An arginine stands on a helix of the target, a YCII-related domain-containing protein from Streptomycetaceae, offering both a positive charge and a long stem that nonpolar side chains can lie against. The site runs from that helix across to a neighbouring strand. The binder was a 91-residue minibinder. All structures and outcomes here were computed, and none has been tested in the laboratory.

Target: MAVFVVEWTYAVDRAGREAVNAEHKAHLKDLAERGILLAGGPLPQDNTGLLVYRVEDRAALAELFVDDPYVQAGYVKQSLIREWQVNFGTLAGA

Starting binder: SLEELLEEVEESNDLDDIIDLISEILFGGGDDDLDDEEEKFAEKLFDIIKKHPEFAEDIFDAVFALLSKKNIRFNISIFVRIYKHVKELMQ

Predicted complex (target, then binder):
Amino acid sequence: MAVFVVEWTYAVDRAGREAVNAEHKAHLKDLAERGILLAGGPLPQDNTGLLVYRVEDRAALAELFVDDPYVQAGYVKQSLIREWQVNFGTLAGA
Amino acid sequence: SLEELLEEVEESNDLDDIIDLISEILFGGGDDDLDDEEEKFAEKLFDIIKKHPEFAEDIFDAVFALLSKKNIRFNISIFVRIYKHVKELMQ
């Protein structure tokens, strides 16, 4: 298992993402309930999102991007991906 | 040009050249969108990957390692298309 911190830069603003937002939130809620999405939400100062995933491997992370309604709709333009060793805090050992 | 680079990669059968080309596509734009030329380039790259299925897993691992480098933004649509293409070859 590995933890990845993912930052998404959106191609459209929140109003432009509204058509798919319910499906996107349902997808993320399902992942959170399954312990895959450890944390997620918008960064309020710019048009970006921050997502923290716990997955088995790199292929599993790629499948989550393939299955994400925002990615499928073309609403995500760019990403940063960083592996994170979670040594302290409530997410440690997750 | 990108077309000349693609032709060299086709002739070389060199994994390192393919990875360098993928890196140029993934990181070549600080821009918001790929232009039409970059889309055509990506399609040619996927044809090269299909021609070299023996490299498919190595290509994905190298791309992911490159993407995991700190503070490097990448085009997510190109990443997803590379993954899908590699997944098809591994089946």
């Amino acid at each position: 298992m590995a933890v990845f911190v993912v930052e998404w830069t959106y191609a459209v603003d929140r109003a432009g993402r509204e058509a798919v937002n319910a499906e996107h939130k349902a997808h993320l809620k399902d992942l959170a309930e399954r312990g895959i999405l450890l944390a997620g939400g918008p960064l309020p100062q710019d048009n970006t999102g921050l997502l923290v995933y716990r997955v088995e491997d790199r292929a599993a992370l790629a499948e989550l991007f393939v299955d994400d309604p925002y990615v499928q709709a073309g609403y995500v333009k760019q990403s940063l991906i960083r592996e994170w060793q979670v040594n302290f805090g409530t997410l440690a050992g997750a | 040009s990108l077309e000349e680079l693609l032709e060299e990669v086709e002739e070389s059968n060199d994994l390192d050249d393919i990875i360098d080309l993928i890196s140029e596509i993934l990181f070549g734009g600080g821009d918001d969108d790929l232009d039409d030329e970059e889309e055509k380039f990506a399609e040619k790259l996927f044809d090269i990957i299909k021609k070299h299925p023996e490299f498919a897993e190595d290509i994905f691992d190298a791309v992911f390692a490159l993407l995991s480098k700190k503070n490097i933004r990448f085009n997510i649509s190109i990443f997803v298309r590379i993954y899908k293409h590699v997944k098809e070859l591994m089946q």

At the start, binder helix 4 met that arginine, target R58, through F60, D61 and F64. A binder loop carrying R73 and F74 lay along the target strand around S79, while binder helix 5 faced target A62, F65 and V66. Each round mutated the parent, meaning the best design so far.

## Round 1

R to L at position 73 and F to Y at position 79 sharply decreased predicted affinity. The variant could not be placed reliably on the target. In the parent, binder R73 formed a salt bridge with target E7, and binder F79 rested against target A62 and F65. Leucine cannot pair with an acid, and tyrosine brings a hydroxyl to a nonpolar patch, so either could have been costly.

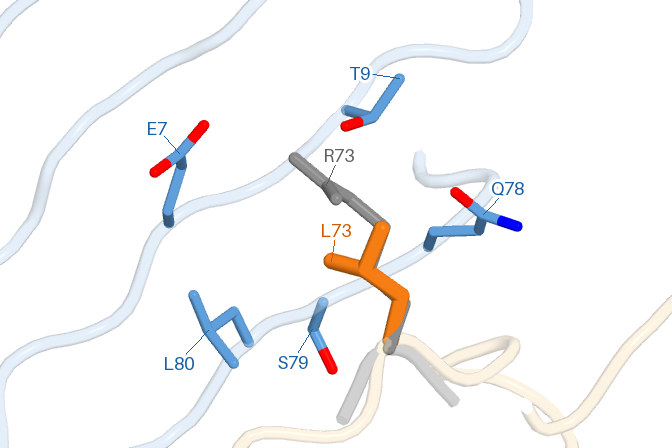
R to L at binder position 73 near target E7, Q78 and L80, with the old side chain gray, the new one orange and target residues blue. Dashes in these pictures mark polar contacts in a single prediction; some don't hold up in repeat predictions, and the text doesn't count them.

## Round 2

N to R at position 71 and I to M at position 76 were strongly favored by the calculation. Binder M76, on helix 5, kept the isoleucine's contacts with target W8, F65 and V76, traded S79 for V71, and gained a backbone hydrogen bond to K77. Its flexible, unbranched chain may have fitted this hydrophobic patch better. Binder R71 lay against target R82 despite their like charges. Credit could not be divided, and both mutations entered the parent.

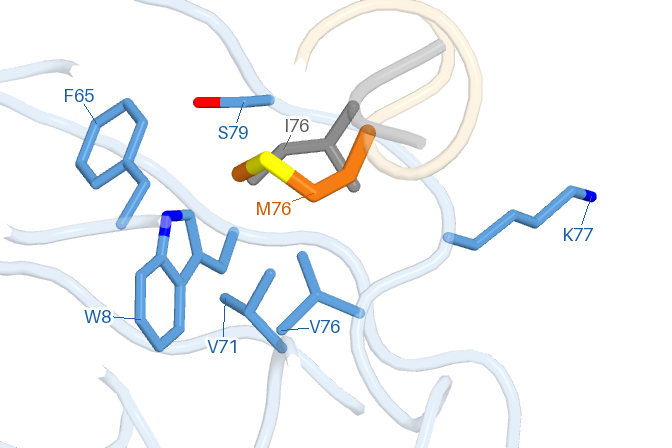
I to M at binder position 76, among target W8, F65, V71, V76 and K77.

## Round 3

Predicted affinity was lower with E to M at position 38 and R to H at position 73. Binder position 38 made no lasting target contact in either form. Binder H73 still touched target Q78 but lost the salt bridge to E7. That was the likelier cause, since histidine is shorter and mostly uncharged.

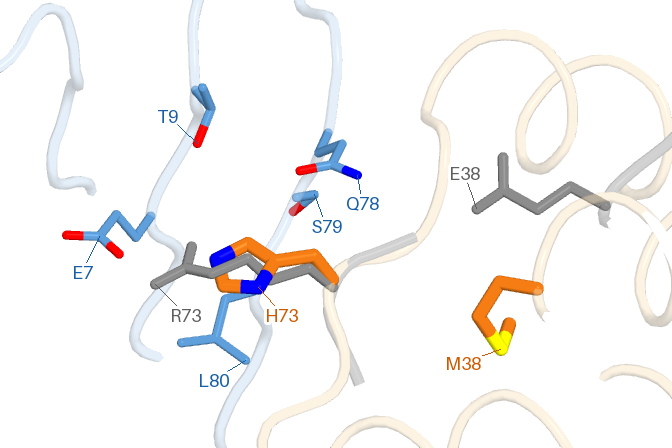
R to H at binder position 73, made with E to M at position 38, near target E7 and Q78.

## Round 4

The calculation disfavored N to P at position 75 with L to K at position 89. Binder position 75 only grazed target K77 and Q78 before and after, and 89 stayed off the interface. Binder F74 lost its packing against target S79 and I81, but which mutation disturbed it was unclear.

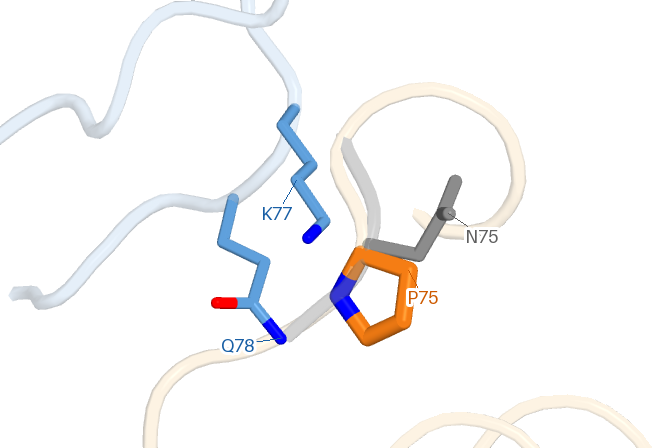
N to P at binder position 75, beside target K77 and Q78.

## Round 5

With R to K at position 71 and I to A at position 72, predicted affinity decreased. Binder K71 lost the contact with target R82, while position 72 remained marginal. Binder helix 4 also gave up contacts with target R58, A62 and I81. Arginine's flat end can stack on another arginine, which may be why keeping the charge alone was not enough.

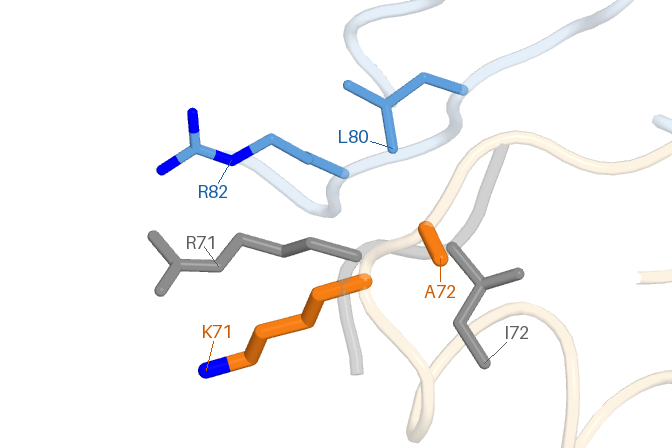
R to K at binder position 71 and I to A at position 72, near target L80 and R82.

## Round 6

D to W at position 61, N to D at position 75 and Y to R at position 83 gave much lower predicted affinity. No dependable binding arrangement emerged. Binder D61 had formed a salt bridge with target R58, and binder Y83 had covered target A62, E63 and V66. Removing both a charge pair and an aromatic cover plausibly weakened two parts of the interface at once.

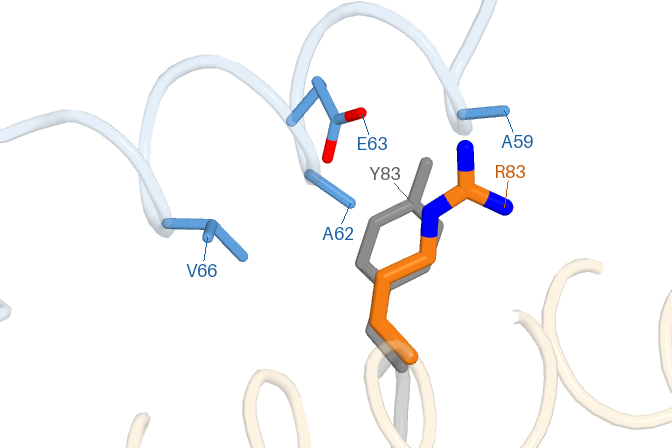
Y to R at binder position 83, overlaid on the parent's pose near target A62, E63 and V66.

## Round 7

R to D at position 73, F to G at position 74 and M to A at position 76 were heavily disfavored by the calculation. The binder's position became uncertain. Aspartate put a negative charge where arginine had paired with target E7, while glycine and alanine removed the side chains that had covered target I81 and F65. Any of these could have contributed.

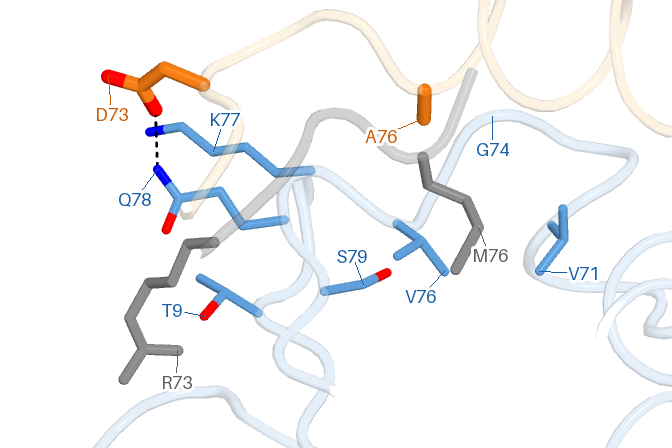
M to A at binder position 76 and R to D at position 73, near target T9, V71, V76 and Q78.

## Round 8

Predicted affinity decreased steeply after R to Q at position 73, N to E at position 75 and Y to A at position 83. The model found no convincing placement. Neutral glutamine could not preserve the salt bridge to target E7, and alanine was probably too small to replace the tyrosine ring over target A62 and V66.

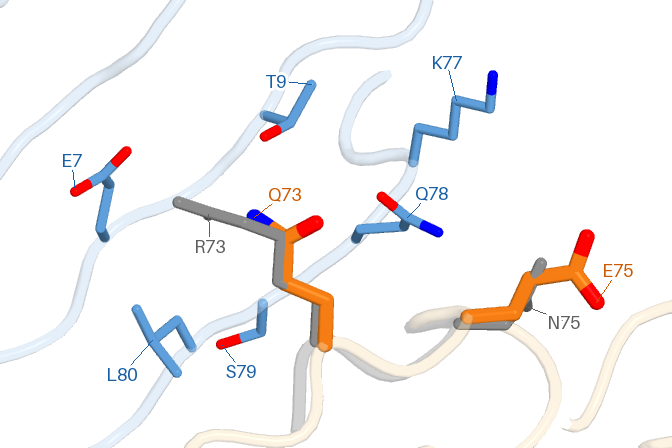
R to Q at binder position 73 and N to E at position 75, near target E7, K77 and Q78.

## Round 9

A to G at position 42, F to M at position 64 and R to H at position 73 left predicted affinity far lower. The binder shifted, and M64 touched target A59 instead of R58, L61 and I81. Both salt bridges, binder D61 to target R58 and binder R73 to target E7, disappeared, which probably mattered. Binder G42 was off the interface, though glycine can destabilize a helix.

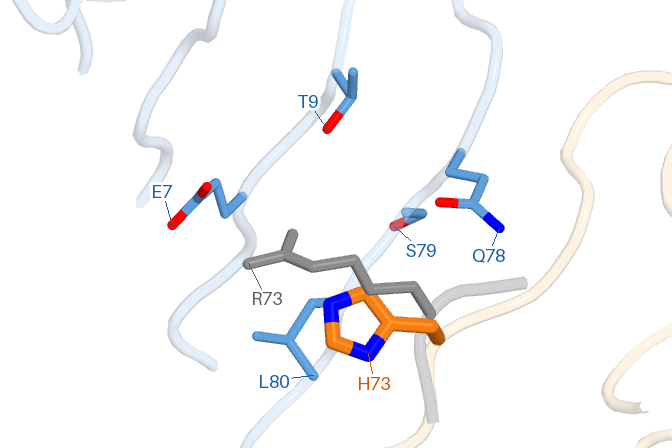
R to H at binder position 73, near target E7, Q78 and L80.

## Round 10

The calculation strongly disfavored F to M at position 64 with R to E at position 71. Again the binder moved: M64 sat against target A59 and A62, and binder D61 lost its salt bridge to target R58. Binder E71 touched target R82 without forming a salt bridge. A new backbone hydrogen bond to target I81 apparently did not compensate.

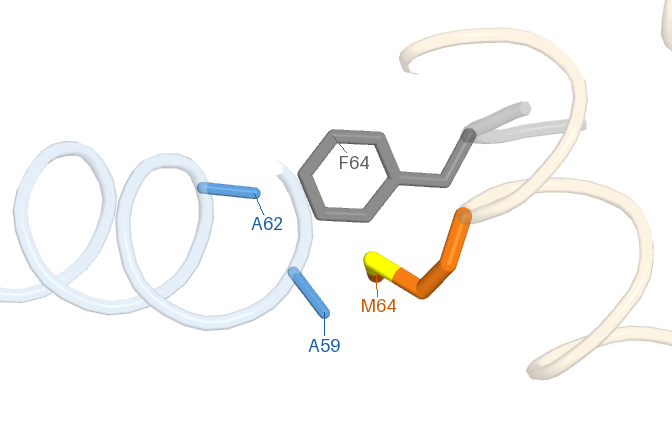
F to M at binder position 64 near target A59 and A62, with the old binder overlaid on the new pose.

## Round 11

F to T at position 60, F to Y at position 64 and K to E at position 84 greatly decreased predicted affinity. The complex could not be modelled with confidence. The original residues had touched target A62, the R58–L61–I81 patch and V66, respectively. Adding hydroxyls against largely nonpolar surface may have hurt, as may the charge reversal.

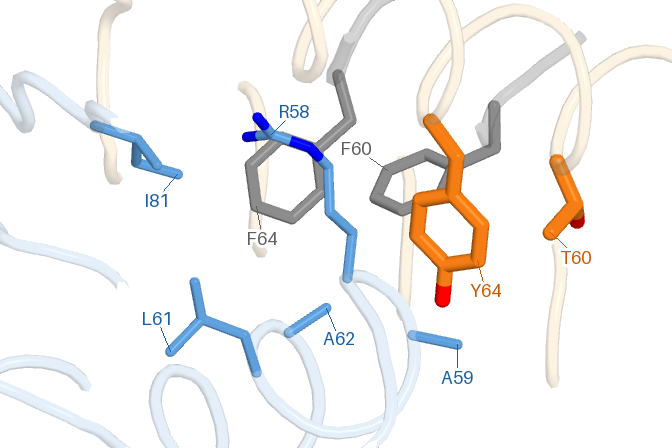
F to Y at binder position 64 and F to T at position 60, near target R58, L61, A62 and I81.

## Round 12

Predicted affinity increased with S to I at position 68 and N to P at position 75. Binder S68, on helix 4, had hydrogen bonded to the backbone of target I81. Isoleucine gave up that bond and nestled against target F4, R58 and I81. Binder P75 still only skimmed the target, so the new hydrophobic packing was the likelier, though unproven, source of the gain. Both mutations were carried forward.

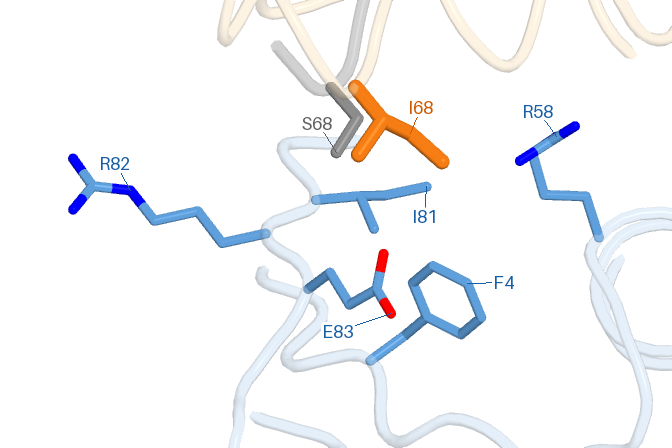
S to I at binder position 68, against target F4, R58 and I81.

## Round 13

R to E at position 71, F to P at position 79 and K to N at position 84 made predicted affinity much lower. Binder E71 gained a salt bridge with target R82, and binder N84 a hydrogen bond to target Q72. Binder P79, however, lost the ring's contacts with target A62 and F65, and may have distorted helix 5. New polar bonds did not rescue the design.

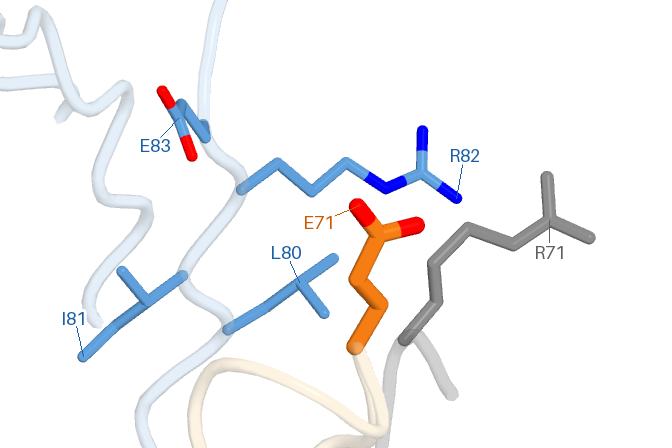
R to E at binder position 71, near target L80 and R82.

## Round 14

G to Y at position 28 and L to K at position 89 were strongly disfavored by the calculation. Neither binder position held a lasting target contact before or after. Binder F64 lost touch with target L61, but the contacts did not explain so large a change.

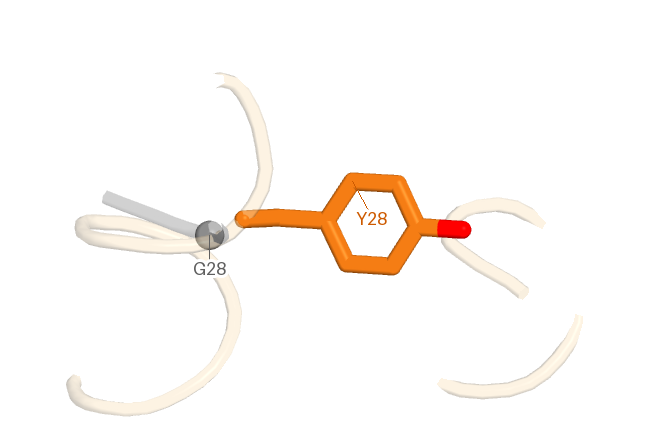
G to Y at binder position 28, with the old binder overlaid on the new pose and no target residue near enough to draw.

## Round 15

A large decrease in predicted affinity followed F to H at position 64, R to I at position 71 and I to T at position 72. No reliable complex was obtained. Binder F64 had covered target R58, L61, A62 and I81, a patch that polar histidine probably suited poorly, though the loop mutations may also have contributed.

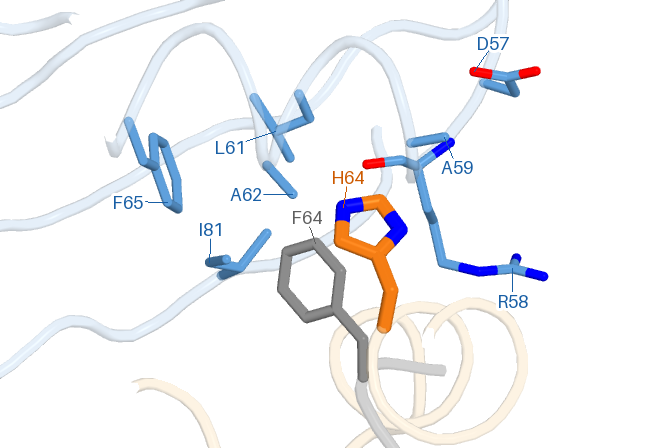
F to H at binder position 64, overlaid on the parent's pose near target R58, L61, A62 and I81.

## Round 16

I to G at position 68 and R to H at position 73 lowered predicted affinity. Binder G68 made a backbone hydrogen bond to target R82 but left F4, R58 and I81, and binder F64 lost most of its packing. Binder H73 offered target E7 a hydrogen bond in place of the salt bridge. Both exchanges were plausibly for weaker interactions.

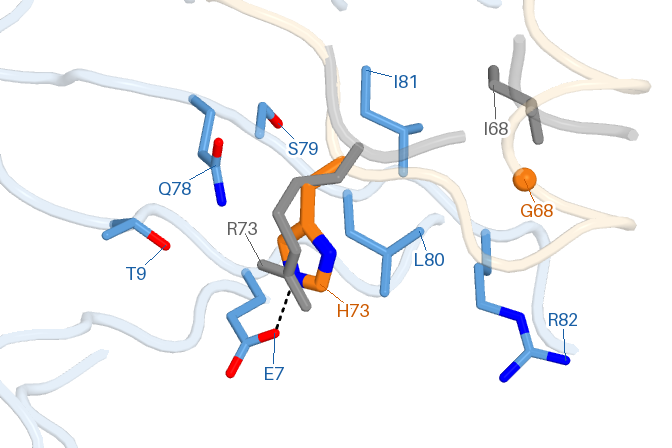
R to H at binder position 73 and I to G at position 68, near target E7, I81 and R82.

## Round 17

Predicted affinity was far lower with R to Q at position 73 and F to L at position 79. Binder Q73 hydrogen bonded to target T9 and lost E7 and L80. Binder L79 kept target F65 but no longer reached A62. These conservative-looking swaps apparently sacrificed useful charge and size.

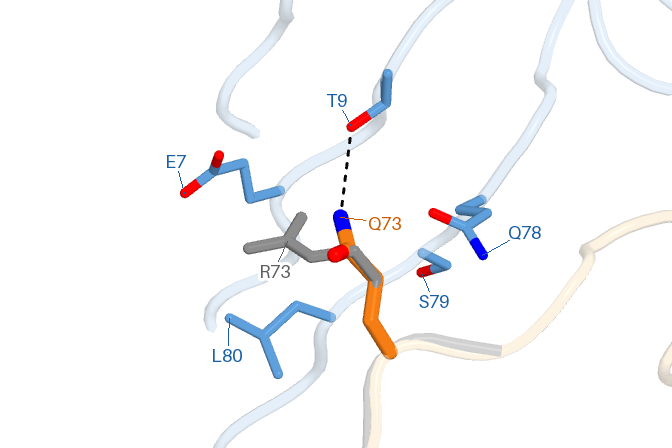
R to Q at binder position 73, near target E7, T9 and Q78.

## Round 18

The calculation heavily disfavored F to G at position 74 with V to A at position 80. The binder had no well-defined position on the target. Binder V80 had been peripheral, whereas F74 had covered target I81 and paired backbones with S79. Glycine can make that hydrogen bond, but it offers no side chain and may have loosened the loop.

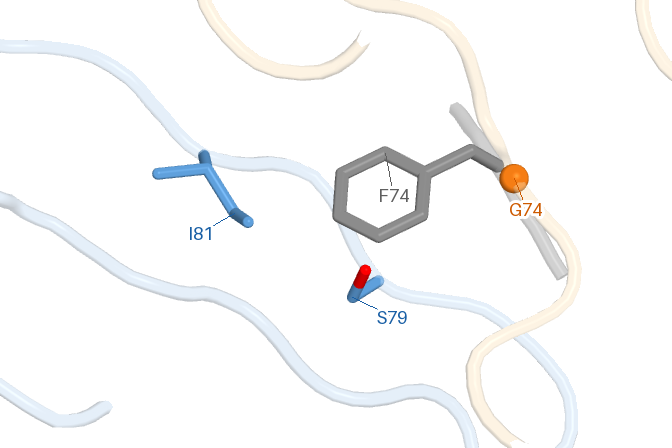
F to G at binder position 74, beside target S79 and I81.

## Round 19

L to V at position 45, F to M at position 64 and F to I at position 74 increased predicted affinity. Binder V45 was off the interface. Binder M64 held target R58, L61 and A62, unlike in rounds 9 and 10, perhaps because I68 now supported it. Binder I74, a residue suited to extended backbones, kept the hydrogen bond to target S79 and the contact with I81. Binder M76 lost target W8 but settled against K77, Q78 and S79. No single mutation could be credited, and all three were kept.

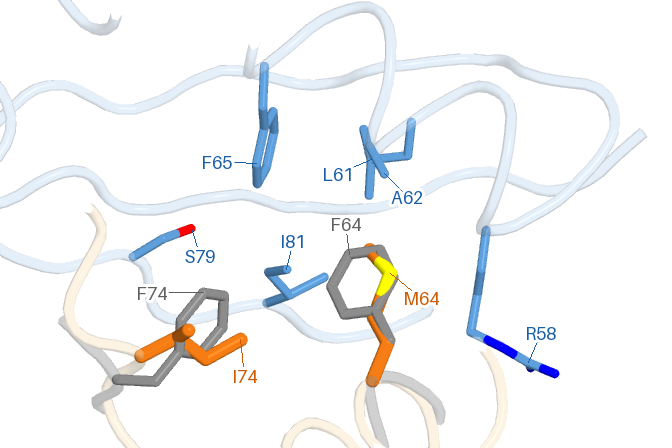
F to M at binder position 64 and F to I at position 74, near target R58, L61, S79 and I81.

## What the predictions favor

Round 19 gave the best design, with a confidently modelled interface and much higher predicted affinity than the start. It carried V45, M64, I68, R71, I74, P75 and M76.

Final binder: SLEELLEEVEESNDLDDIIDLISEILFGGGDDDLDDEEEKFAEKVFDIIKKHPEFAEDIFDAVMALLIKKRIRIPMSIFVRIYKHVKELMQ

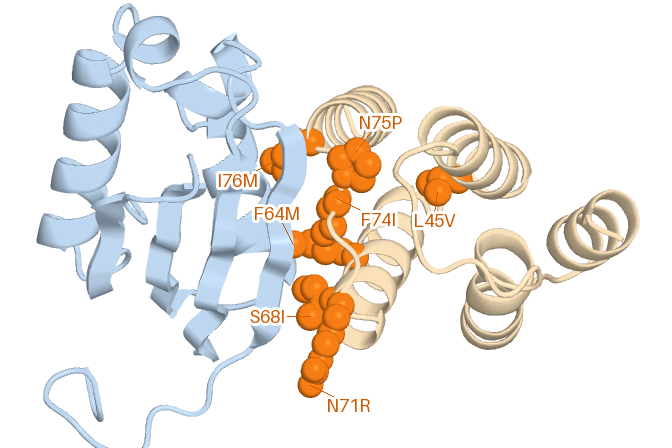
The final complex, with the target pale blue, the binder pale orange and side chains that differ from the start as orange spheres.

Since mutations always came in groups, preferences at single positions remain inferences. The predictions favored two charge pairs: binder D61 with target R58, and binder R73 with target E7. Every variant that replaced R73 was disfavored, as was every one that replaced binder R71, despite its positive neighbour, target R82.

Elsewhere the calculation mainly favored nonpolar side chains. On the binder, these were methionine or phenylalanine at 64 against target L61, isoleucine at 68 against target R58 and I81, and isoleucine or phenylalanine at 74, also against I81. Methionine at binder position 76 suited target F65, V71 and V76, while the rings of binder F79 and Y83 covered the target helix from A62 to V66. Backbone hydrogen bonds from binder positions 74 and 76 to target S79 and K77 held the strand edge.

The predictions argued against polar rings at binder position 64, glycine or alanine in place of these packing residues, proline within helix 5, and trading hydrophobic contact for an extra polar bond.